Changing a nanobody against tubulin-specific chaperone A

The target is tubulin-specific chaperone A from Endocarpon pusillum, possibly just one domain of it. The site is helical, with acidic residues such as Asp3, Glu6, Glu14 and Glu38 among nonpolar ones such as Leu7, Ala39, Leu42 and Leu53.

Target sequence: MEDLQELYATAKDEFEMAAEETEKKTVYAPEDREAAREALKLLKDTYEKSLKLSSPQIAEEIRGRVSQRIRELDNANTALEESAMEG

Starting nanobody: QVQLVESGGGLAKPGGSLRLSCVATGTIFRINIMGWYRQAPGKDRELVAEIILRSIINYADSVKGRFTISRDDAKNAVYLQMSDLKSEDTAVYYCNIKAYSFPSGRGGTENYWGQGTRVTVSS

Folding the sequences together gives this model.
Amino acid sequence: MEDLQELYATAKDEFEMAAEETEKKTVYAPEDREAAREALKLLKDTYEKSLKLSSPQIAEEIRGRVSQRIRELDNANTALEESAMEG
Amino acid sequence: QVQLVESGGGLAKPGGSLRLSCVATGTIFRINIMGWYRQAPGKDRELVAEIILRSIINYADSVKGRFTISRDDAKNAVYLQMSDLKSEDTAVYYCNIKAYSFPSGRGGTENYWGQGTRVTVSS
Repeated sequence: MEDLQELYATAKDEFEMAAEETEKKTVYAPEDREAAREALKLLKDTYEKSLKLSSPQIAEEIRGRVSQRIRELDNANTALEESAMEG
Repeated sequence: QVQLVESGGGLAKPGGSLRLSCVATGTIFRINIMGWYRQAPGKDRELVAEIILRSIINYADSVKGRFTISRDDAKNAVYLQMSDLKSEDTAVYYCNIKAYSFPSGRGGTENYWGQGTRVTVSS
């Protein structure tokens, strides 16, 4: 569980940096959005592996604690990417 | 620049044990996945075991219960303890480390491979 919390915190931090650079329209914004996508992908992949590797009871605990946060961050990242495409 | 040096391979009898070691030279980003892969002659490289960060451990079904992966951050090393070896375990074993440059803000995944260490299991 601590590893998933660390990956979530990392993905959130990368998203926040990418959102700031995108809002400011800096030359770094595309690279920061890429980093945010990579961090989110690692989080999502690790979450799915953790569910598969855990007992039904532990997997349900993981889902209950983590799934909504991941979904919210995933939606936020998608919205950021769409806003960057529209200009 | 990170280099991986594997050791510990060799010849074993069925039922025997070997311990593989992989030591990384250089600095590895804190967010990483350390693992062991193997490739038998004429087959594709396959995952044997991996550690995601500190505690999320995944084993191939064929080795579960027989092999144990561990890491030692002070030595920058990852290990594979192989027990109850079978002829099917004969392969070249490769150390792999995937490291992510988070949260530096510039992204990137570095993917390091060793040159391999040979394990042969035969009577």

All structures and outcomes here are computed, not measured. Numbering is sequential along each chain, with no antibody scheme. Changes are always in the binder, and each design is built on and compared with the incumbent, the best so far.

1. Is Y100F/F102M predicted to improve binding? In CDR3, Tyr100 rests on target Leu42, and Phe102 lies against target Thr10, Glu14, Ala35, Glu38 and Ala39. No, it fares far worse, with no reliable placement. Flexible methionine may be a poor substitute for a broad, flat ring.

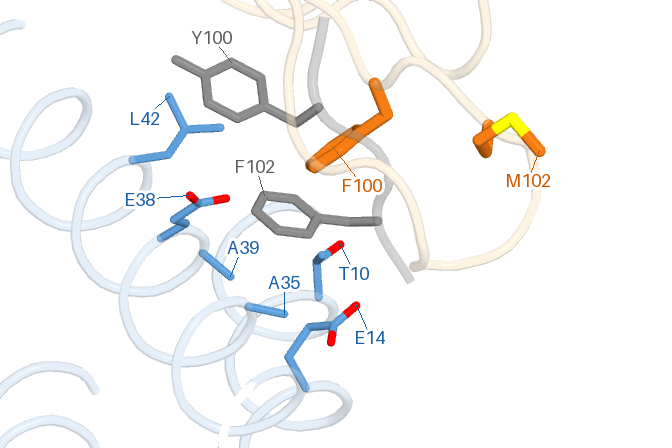
F102M/Y100F overlaid on the earlier pose near target Thr10, Ala39 and Leu42, with old side chains gray, new ones orange and target residues blue. These views use one predicted model apiece and draw its polar contacts as dashes; some don't hold up in repeat predictions, and the text doesn't count them.

2. Is predicted binding lost with I52P/S55R/I56E/F102N? In CDR2, Ile52 touches target Thr46, while Ser55 hydrogen-bonds to target Asp3 and Ile56 leans on it; Phe102 is replaced too. Yes, it declines sharply, and the pose is uncertain. Proline may distort the loop, and asparagine offers little nonpolar surface.

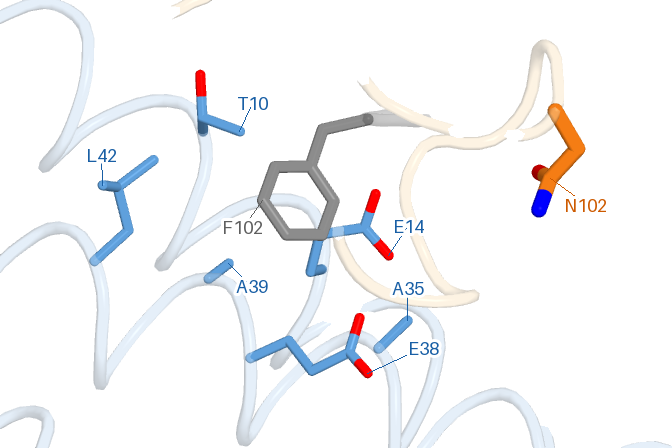
F102N overlaid on the earlier pose near target Thr10, Glu14 and Ala39.

3. Is S55Y/I56E/F102Q/R106F likely to harm binding? Besides the Asp3 contacts and the Phe102 ring, this alters CDR3's Arg106, which lies on target Tyr28 and pairs with Asp32. Yes, likely very harmful. No dependable pose emerges, perhaps because contacts at both ends of the site are disturbed.

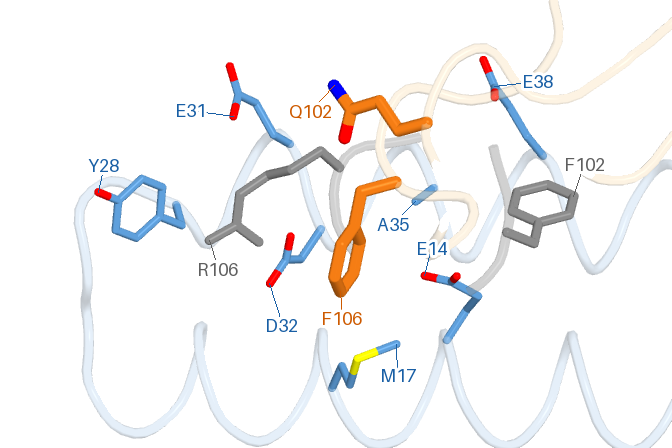
F102Q/R106F overlaid on the earlier pose near target Glu14, Tyr28 and Asp32.

4. Is N58L/F102Y/R106I/G108N an improvement? Asn58 meets target Leu53, Gly108 grazes target Glu38, and Phe102 and Arg106 hold the contacts just described. No, it is a large predicted step backward, without a settled pose. Keeping a ring at 102 is not enough in this combination.

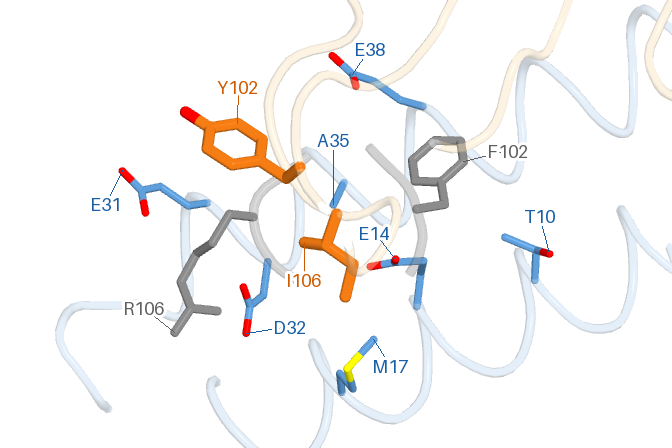
F102Y/R106I overlaid on the earlier pose near target Thr10, Glu14 and Asp32.

5. Is L53Y/F102Y/G105A/T109V harmful or helpful? Binder Leu53 sits against target Asp3 and Leu7. Beyond Phe102, Gly105 brushes target Glu14, Asp32 and Ala35, and Thr109 brushes Glu38. Very harmful, the prediction suggests, and placement is unreliable. Either tyrosine could crowd a close-fitting surface.

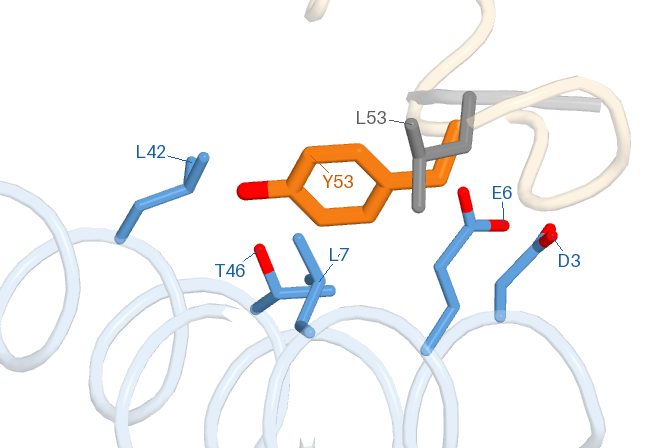
L53Y overlaid on the earlier pose near target Asp3 and Leu7.

6. Gain, loss or no change from I56H/G107Q? Ile56 rests on target Asp3, and Gly107 skims target Ala35 and Glu38. A predicted loss, with the pose in doubt. Position 56 may prefer an aliphatic side chain, or the loop may need glycine's flexibility.

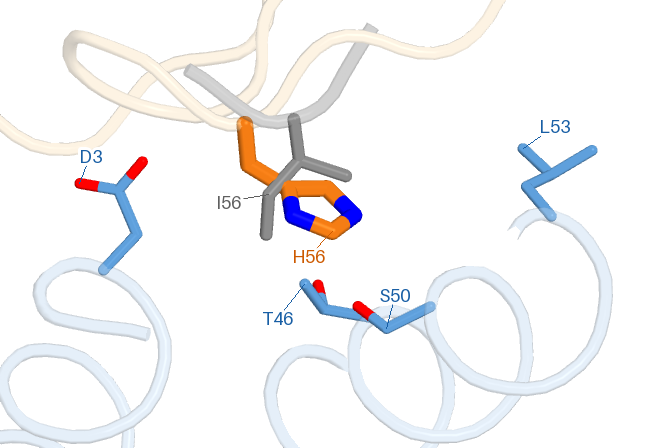
I56H near target Asp3, Thr46, Ser50 and Leu53.

7. Should I31L/F102L/R106Q/G108R make the nanobody bind better? CDR1's Ile31 touches target Glu6 and Leu7, while the CDR3 residues span the target from Thr10 and Ala39 to Tyr28. No, predicted binding is far worse, and no clear pose forms. Leucine keeps 102 nonpolar but may not cover the ring's footprint.

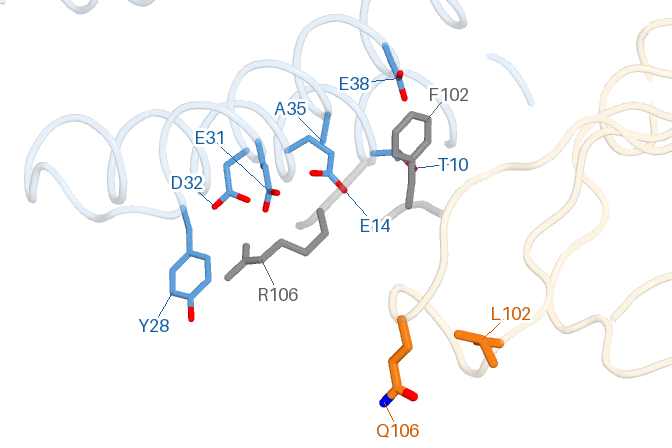
F102L/R106Q overlaid on the earlier pose near target Thr10, Tyr28 and Asp32.

8. Is predicted binding lost with R30K/P103S? Arg30 in CDR1 forms a salt bridge with target Glu6, and Pro103 rests on target Met17. No, it is gained, and this design becomes the incumbent. Lys30 only grazes Glu6, but Ser103 hydrogen-bonds to target Glu14 through both backbone and side chain. Proline has neither a backbone NH nor a hydroxyl to offer a carboxylate, so serine is the likelier contributor, though it is not tested alone.

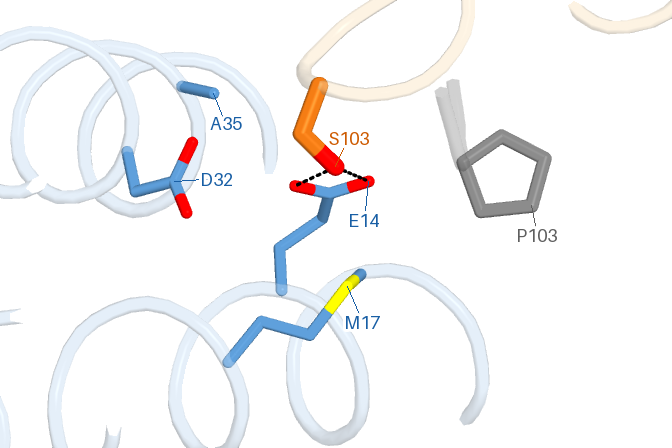
P103S near target Glu14 and Met17, with the old binder overlaid on the new pose.

9. Is I52V/L53D/N58L/S103G likely to harm binding? The three CDR2 residues contact target Thr46, Asp3, Leu7 and Leu53, and Ser103 holds target Glu14. Yes, likely very harmful, with no trustworthy pose. Aspartate would bring negative charge beside target Asp3, and glycine removes the hydroxyl at 103.

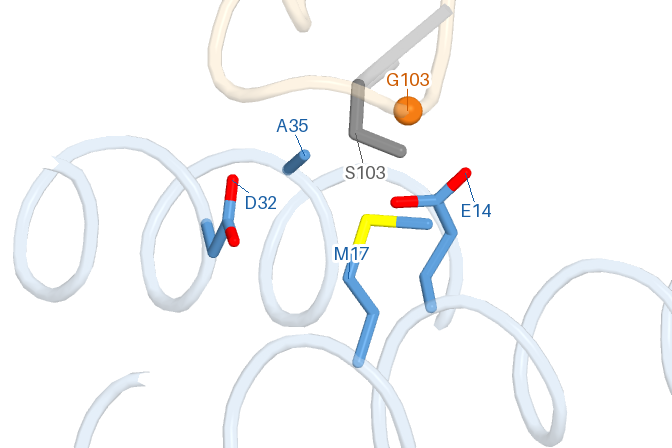
S103G near target Glu14 and Met17.

10. Is I31S/R54H/N58Y/S103L an improvement? Ile31 touches target Glu6 and Leu7, Arg54's backbone bonds to target Asp3, Asn58 meets target Leu53, and Ser103 bonds to Glu14. No, it is predicted to fall far behind, and its position is unresolved. Losing both nonpolar bulk at 31 and the hydroxyl at 103 could be responsible.

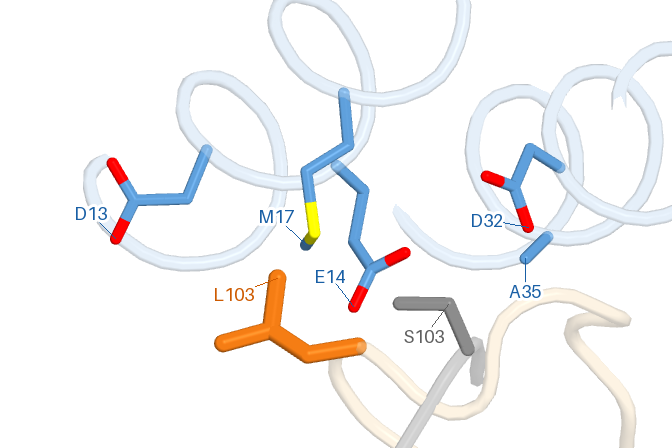
S103L overlaid on the earlier pose near target Glu14 and Met17.

11. Is F29S/L53V/I56L/S101P harmful or helpful? Binder Leu53 contacts target Asp3 and Leu7, Ile56 contacts Asp3, and Phe29 and Ser101 have no steady partner. Helpful, the prediction suggests, so all four are carried forward. Val53 keeps both contacts, while Leu56 makes a backbone bond to Asp3 and reaches target Lys49, Ser50 and Leu53. Ile31 trades target Glu6 for Thr10, Ile52 gains Lys49, and Arg54 loses its backbone bond to Asp3. Leucine's wider reach may explain the gain, although Ser29 and Pro101 could reshape their loops without touching the target.

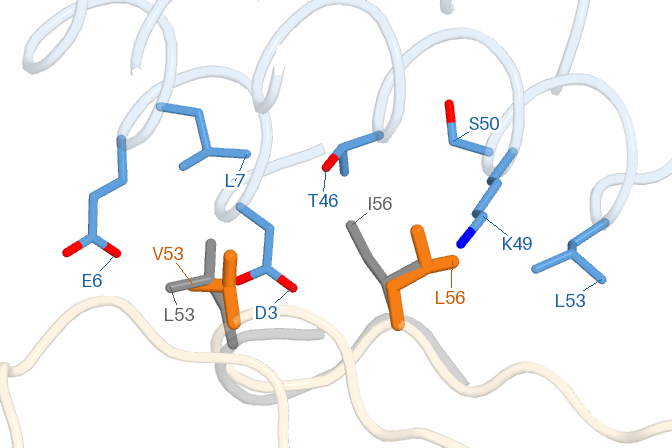
I56L/L53V near target Asp3, Leu7, Lys49, Ser50 and Leu53.

12. Gain, loss or no change from I57L/F102G/R106Y/G108Y? Phe102 covers target Thr10, Glu14, Glu38 and Ala39, while Ile57, Arg106 and Gly108 lightly touch target Leu53, Glu31 and Glu38, respectively. A large predicted loss, with no firm placement. Glycine would leave the ring's space empty.

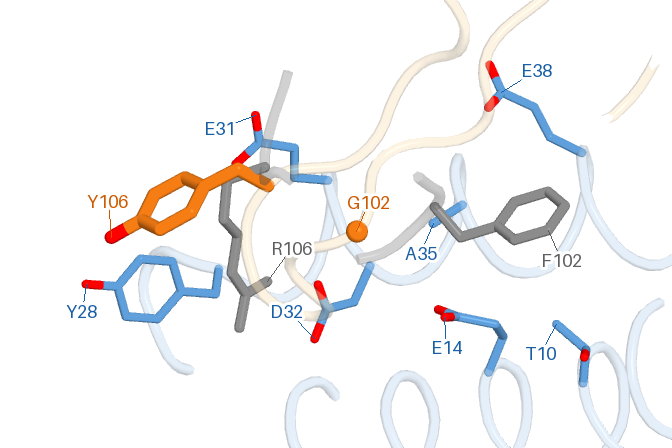
F102G/R106Y overlaid on the earlier pose near target Thr10, Glu14 and Glu31.

13. Is E50Y/S103K expected to strengthen binding? CDR2's Glu50 forms a salt bridge with target Lys49, and Ser103 bonds to target Glu14. No, it is predicted to bind far worse, and the pose is unclear. Tyrosine cannot keep the charge pair, and lysine, despite complementing Glu14, may be too long to replace serine.

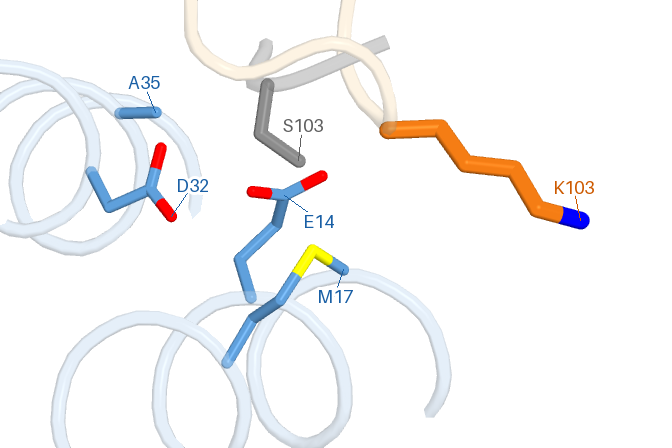
S103K overlaid on the earlier pose near target Glu14 and Asp32.

14. Is predicted binding lost with I33M/S55E/Y100F/F102Y? Ile33 grazes target Leu42, Tyr100 rests on it, Ser55 bonds to target Asp3, and Phe102 fills its patch by target Ala39. Yes, it drops steeply, leaving no credible pose. Glu55 may repel Asp3, and the added hydroxyl at 102 may not fit.

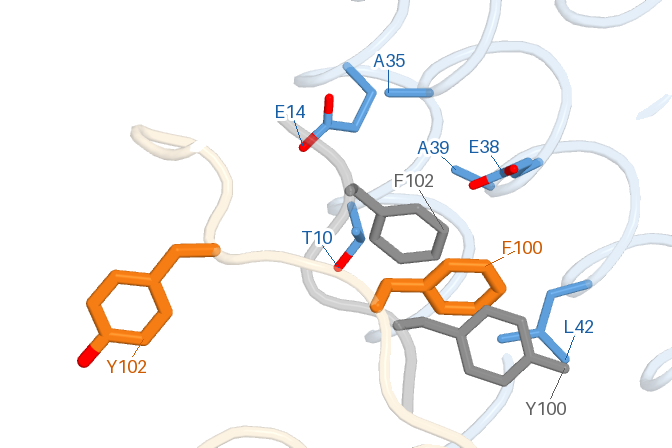
F102Y/Y100F overlaid on the earlier pose near target Thr10, Ala39 and Leu42.

15. Is V53L/L56I/S103P/G105R likely to harm binding? Val53 touches target Asp3 and Leu7, Leu56 spans target Asp3 to Leu53, Ser103 holds Glu14, and Gly105 has no steady contact. Yes, likely harmful. Binder Leu53 keeps its partners, but Ile56 touches only Asp3 and Thr46, Pro103 scarcely meets Glu14, and Ile52 loses target Lys49. Arg105 adds salt bridges to target Glu14 and Asp32 and contact with Met17, apparently too little to compensate.

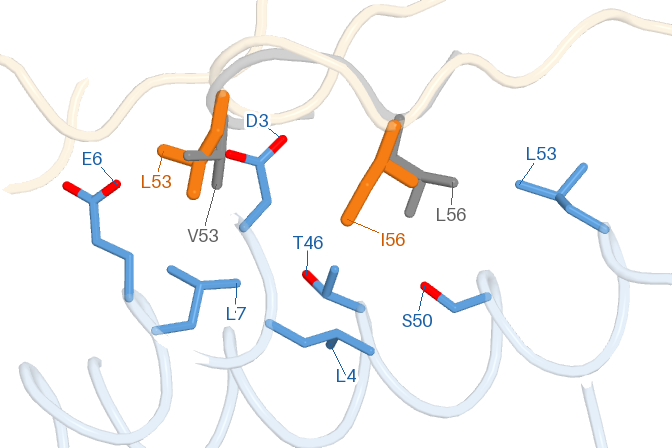
L56I/V53L near target Asp3, Leu7, Thr46 and Leu53.

16. Is V53L/Y100F/P101A/S103P an improvement? Val53 lies on target Asp3 and Leu7, Tyr100 on Leu42, and Ser103 bonds to Glu14; Pro101 has no lasting contact. No, it is a predicted step backward. Positions 53 and 100 keep their partners and Ala101 finds none, but Ile52 leaves target Thr46. Pro103 again forfeits the Glu14 bonds, a plausible cause.

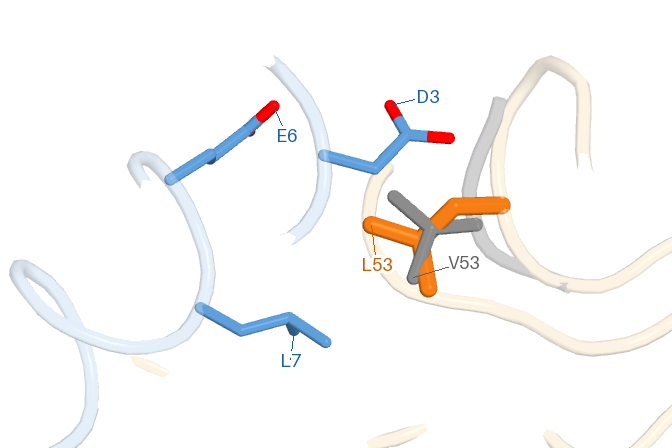
V53L near target Asp3, Glu6 and Leu7.

17. Is I28L/K98I/A99S/Y100F harmful or helpful? Of these residues, only Tyr100 steadily touches the target, at Leu42. Helpful, by prediction, and this design becomes the incumbent. Phe100 stays on Leu42, and the other three still make no steady contact, so contacts do not explain the gain. Y100F also appears in designs that lose ground, which suggests their other changes are the problem.

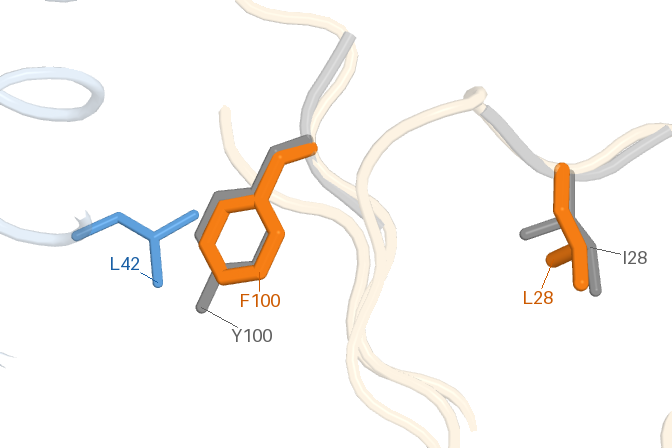
Y100F/I28L, shown with target Leu42.

18. Gain, loss or no change from K30R/V53T/L56I/T109S? Lys30 grazes target Glu6, Val53 touches Asp3 and Leu7, Leu56 rests on target Ser50 and Leu53, and Thr109 now hydrogen-bonds to Glu38. A predicted loss. Yet Arg30 regains its salt bridge, Thr53 bonds to Asp3 while keeping Leu7, Ser109's backbone bonds to Glu38, and Phe100 gains Glu38 contact. Ile56 shifts to Asp3, with a backbone bond, and its lost grip on Ser50 and Leu53 may outweigh these additions.

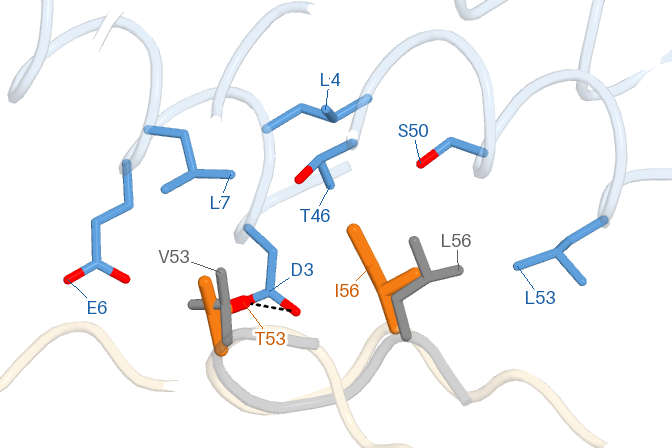
L56I/V53T near target Asp3, Leu7, Ser50 and Leu53.

19. Should R54S/S103T/R106L/T109S improve binding? Arg54 pairs with target Glu6, Ser103 bonds to Glu14, Arg106 lies on Tyr28, and Thr109 bonds to Glu38. No, predicted binding is far worse. Ser54 bonds to target Asp3 and Ser109's backbone to Glu38, but Thr103 and Leu106 only skim target Glu14 and Glu31, respectively. Removing two arginines may be costly on this acidic surface, and threonine's methyl may misalign its hydroxyl.

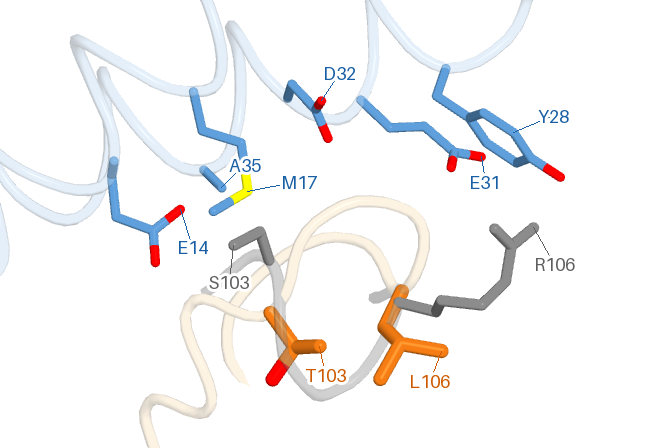
S103T/R106L near target Glu14, Tyr28 and Glu31.

The best overall is design 17, carrying I28L/F29S/R30K/L53V/I56L/K98I/A99S/Y100F/S101P/P103S. It is predicted to bind far better than the start, with moderate confidence in the interface.

Final nanobody: QVQLVESGGGLAKPGGSLRLSCVATGTLSKINIMGWYRQAPGKDRELVAEIIVRSLINYADSVKGRFTISRDDAKNAVYLQMSDLKSEDTAVYYCNIISFPFSSGRGGTENYWGQGTRVTVSS

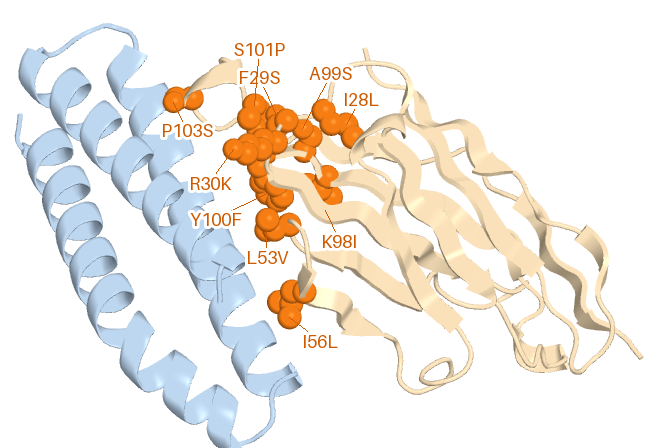
The final complex, with the target pale blue, the binder pale orange and side chains that differ from the start as orange spheres.

Because changes always come in groups, single-position preferences are inferences. In CDR3, the predictions favor Phe102 against target Thr10, Glu14, Glu38 and Ala39, and Ser103 bonding twice to Glu14; every design that replaces either fares worse. Around them, the best design has Phe100 on target Leu42, Arg106 on Tyr28 and Thr109 bonding to Glu38.

Elsewhere, the predictions favor aliphatic side chains: Ile31 and Val53 on target Leu7, Ile52 on Lys49, and Leu56 on target Ser50 and Leu53. Polar support comes from Ser55 bonding to target Asp3, Arg54 pairing with Glu6 and Glu50 pairing with Lys49. They argue against acidic residues near target Asp3, isoleucine at 56, proline at 103, and adding salt bridges at the expense of existing close contacts.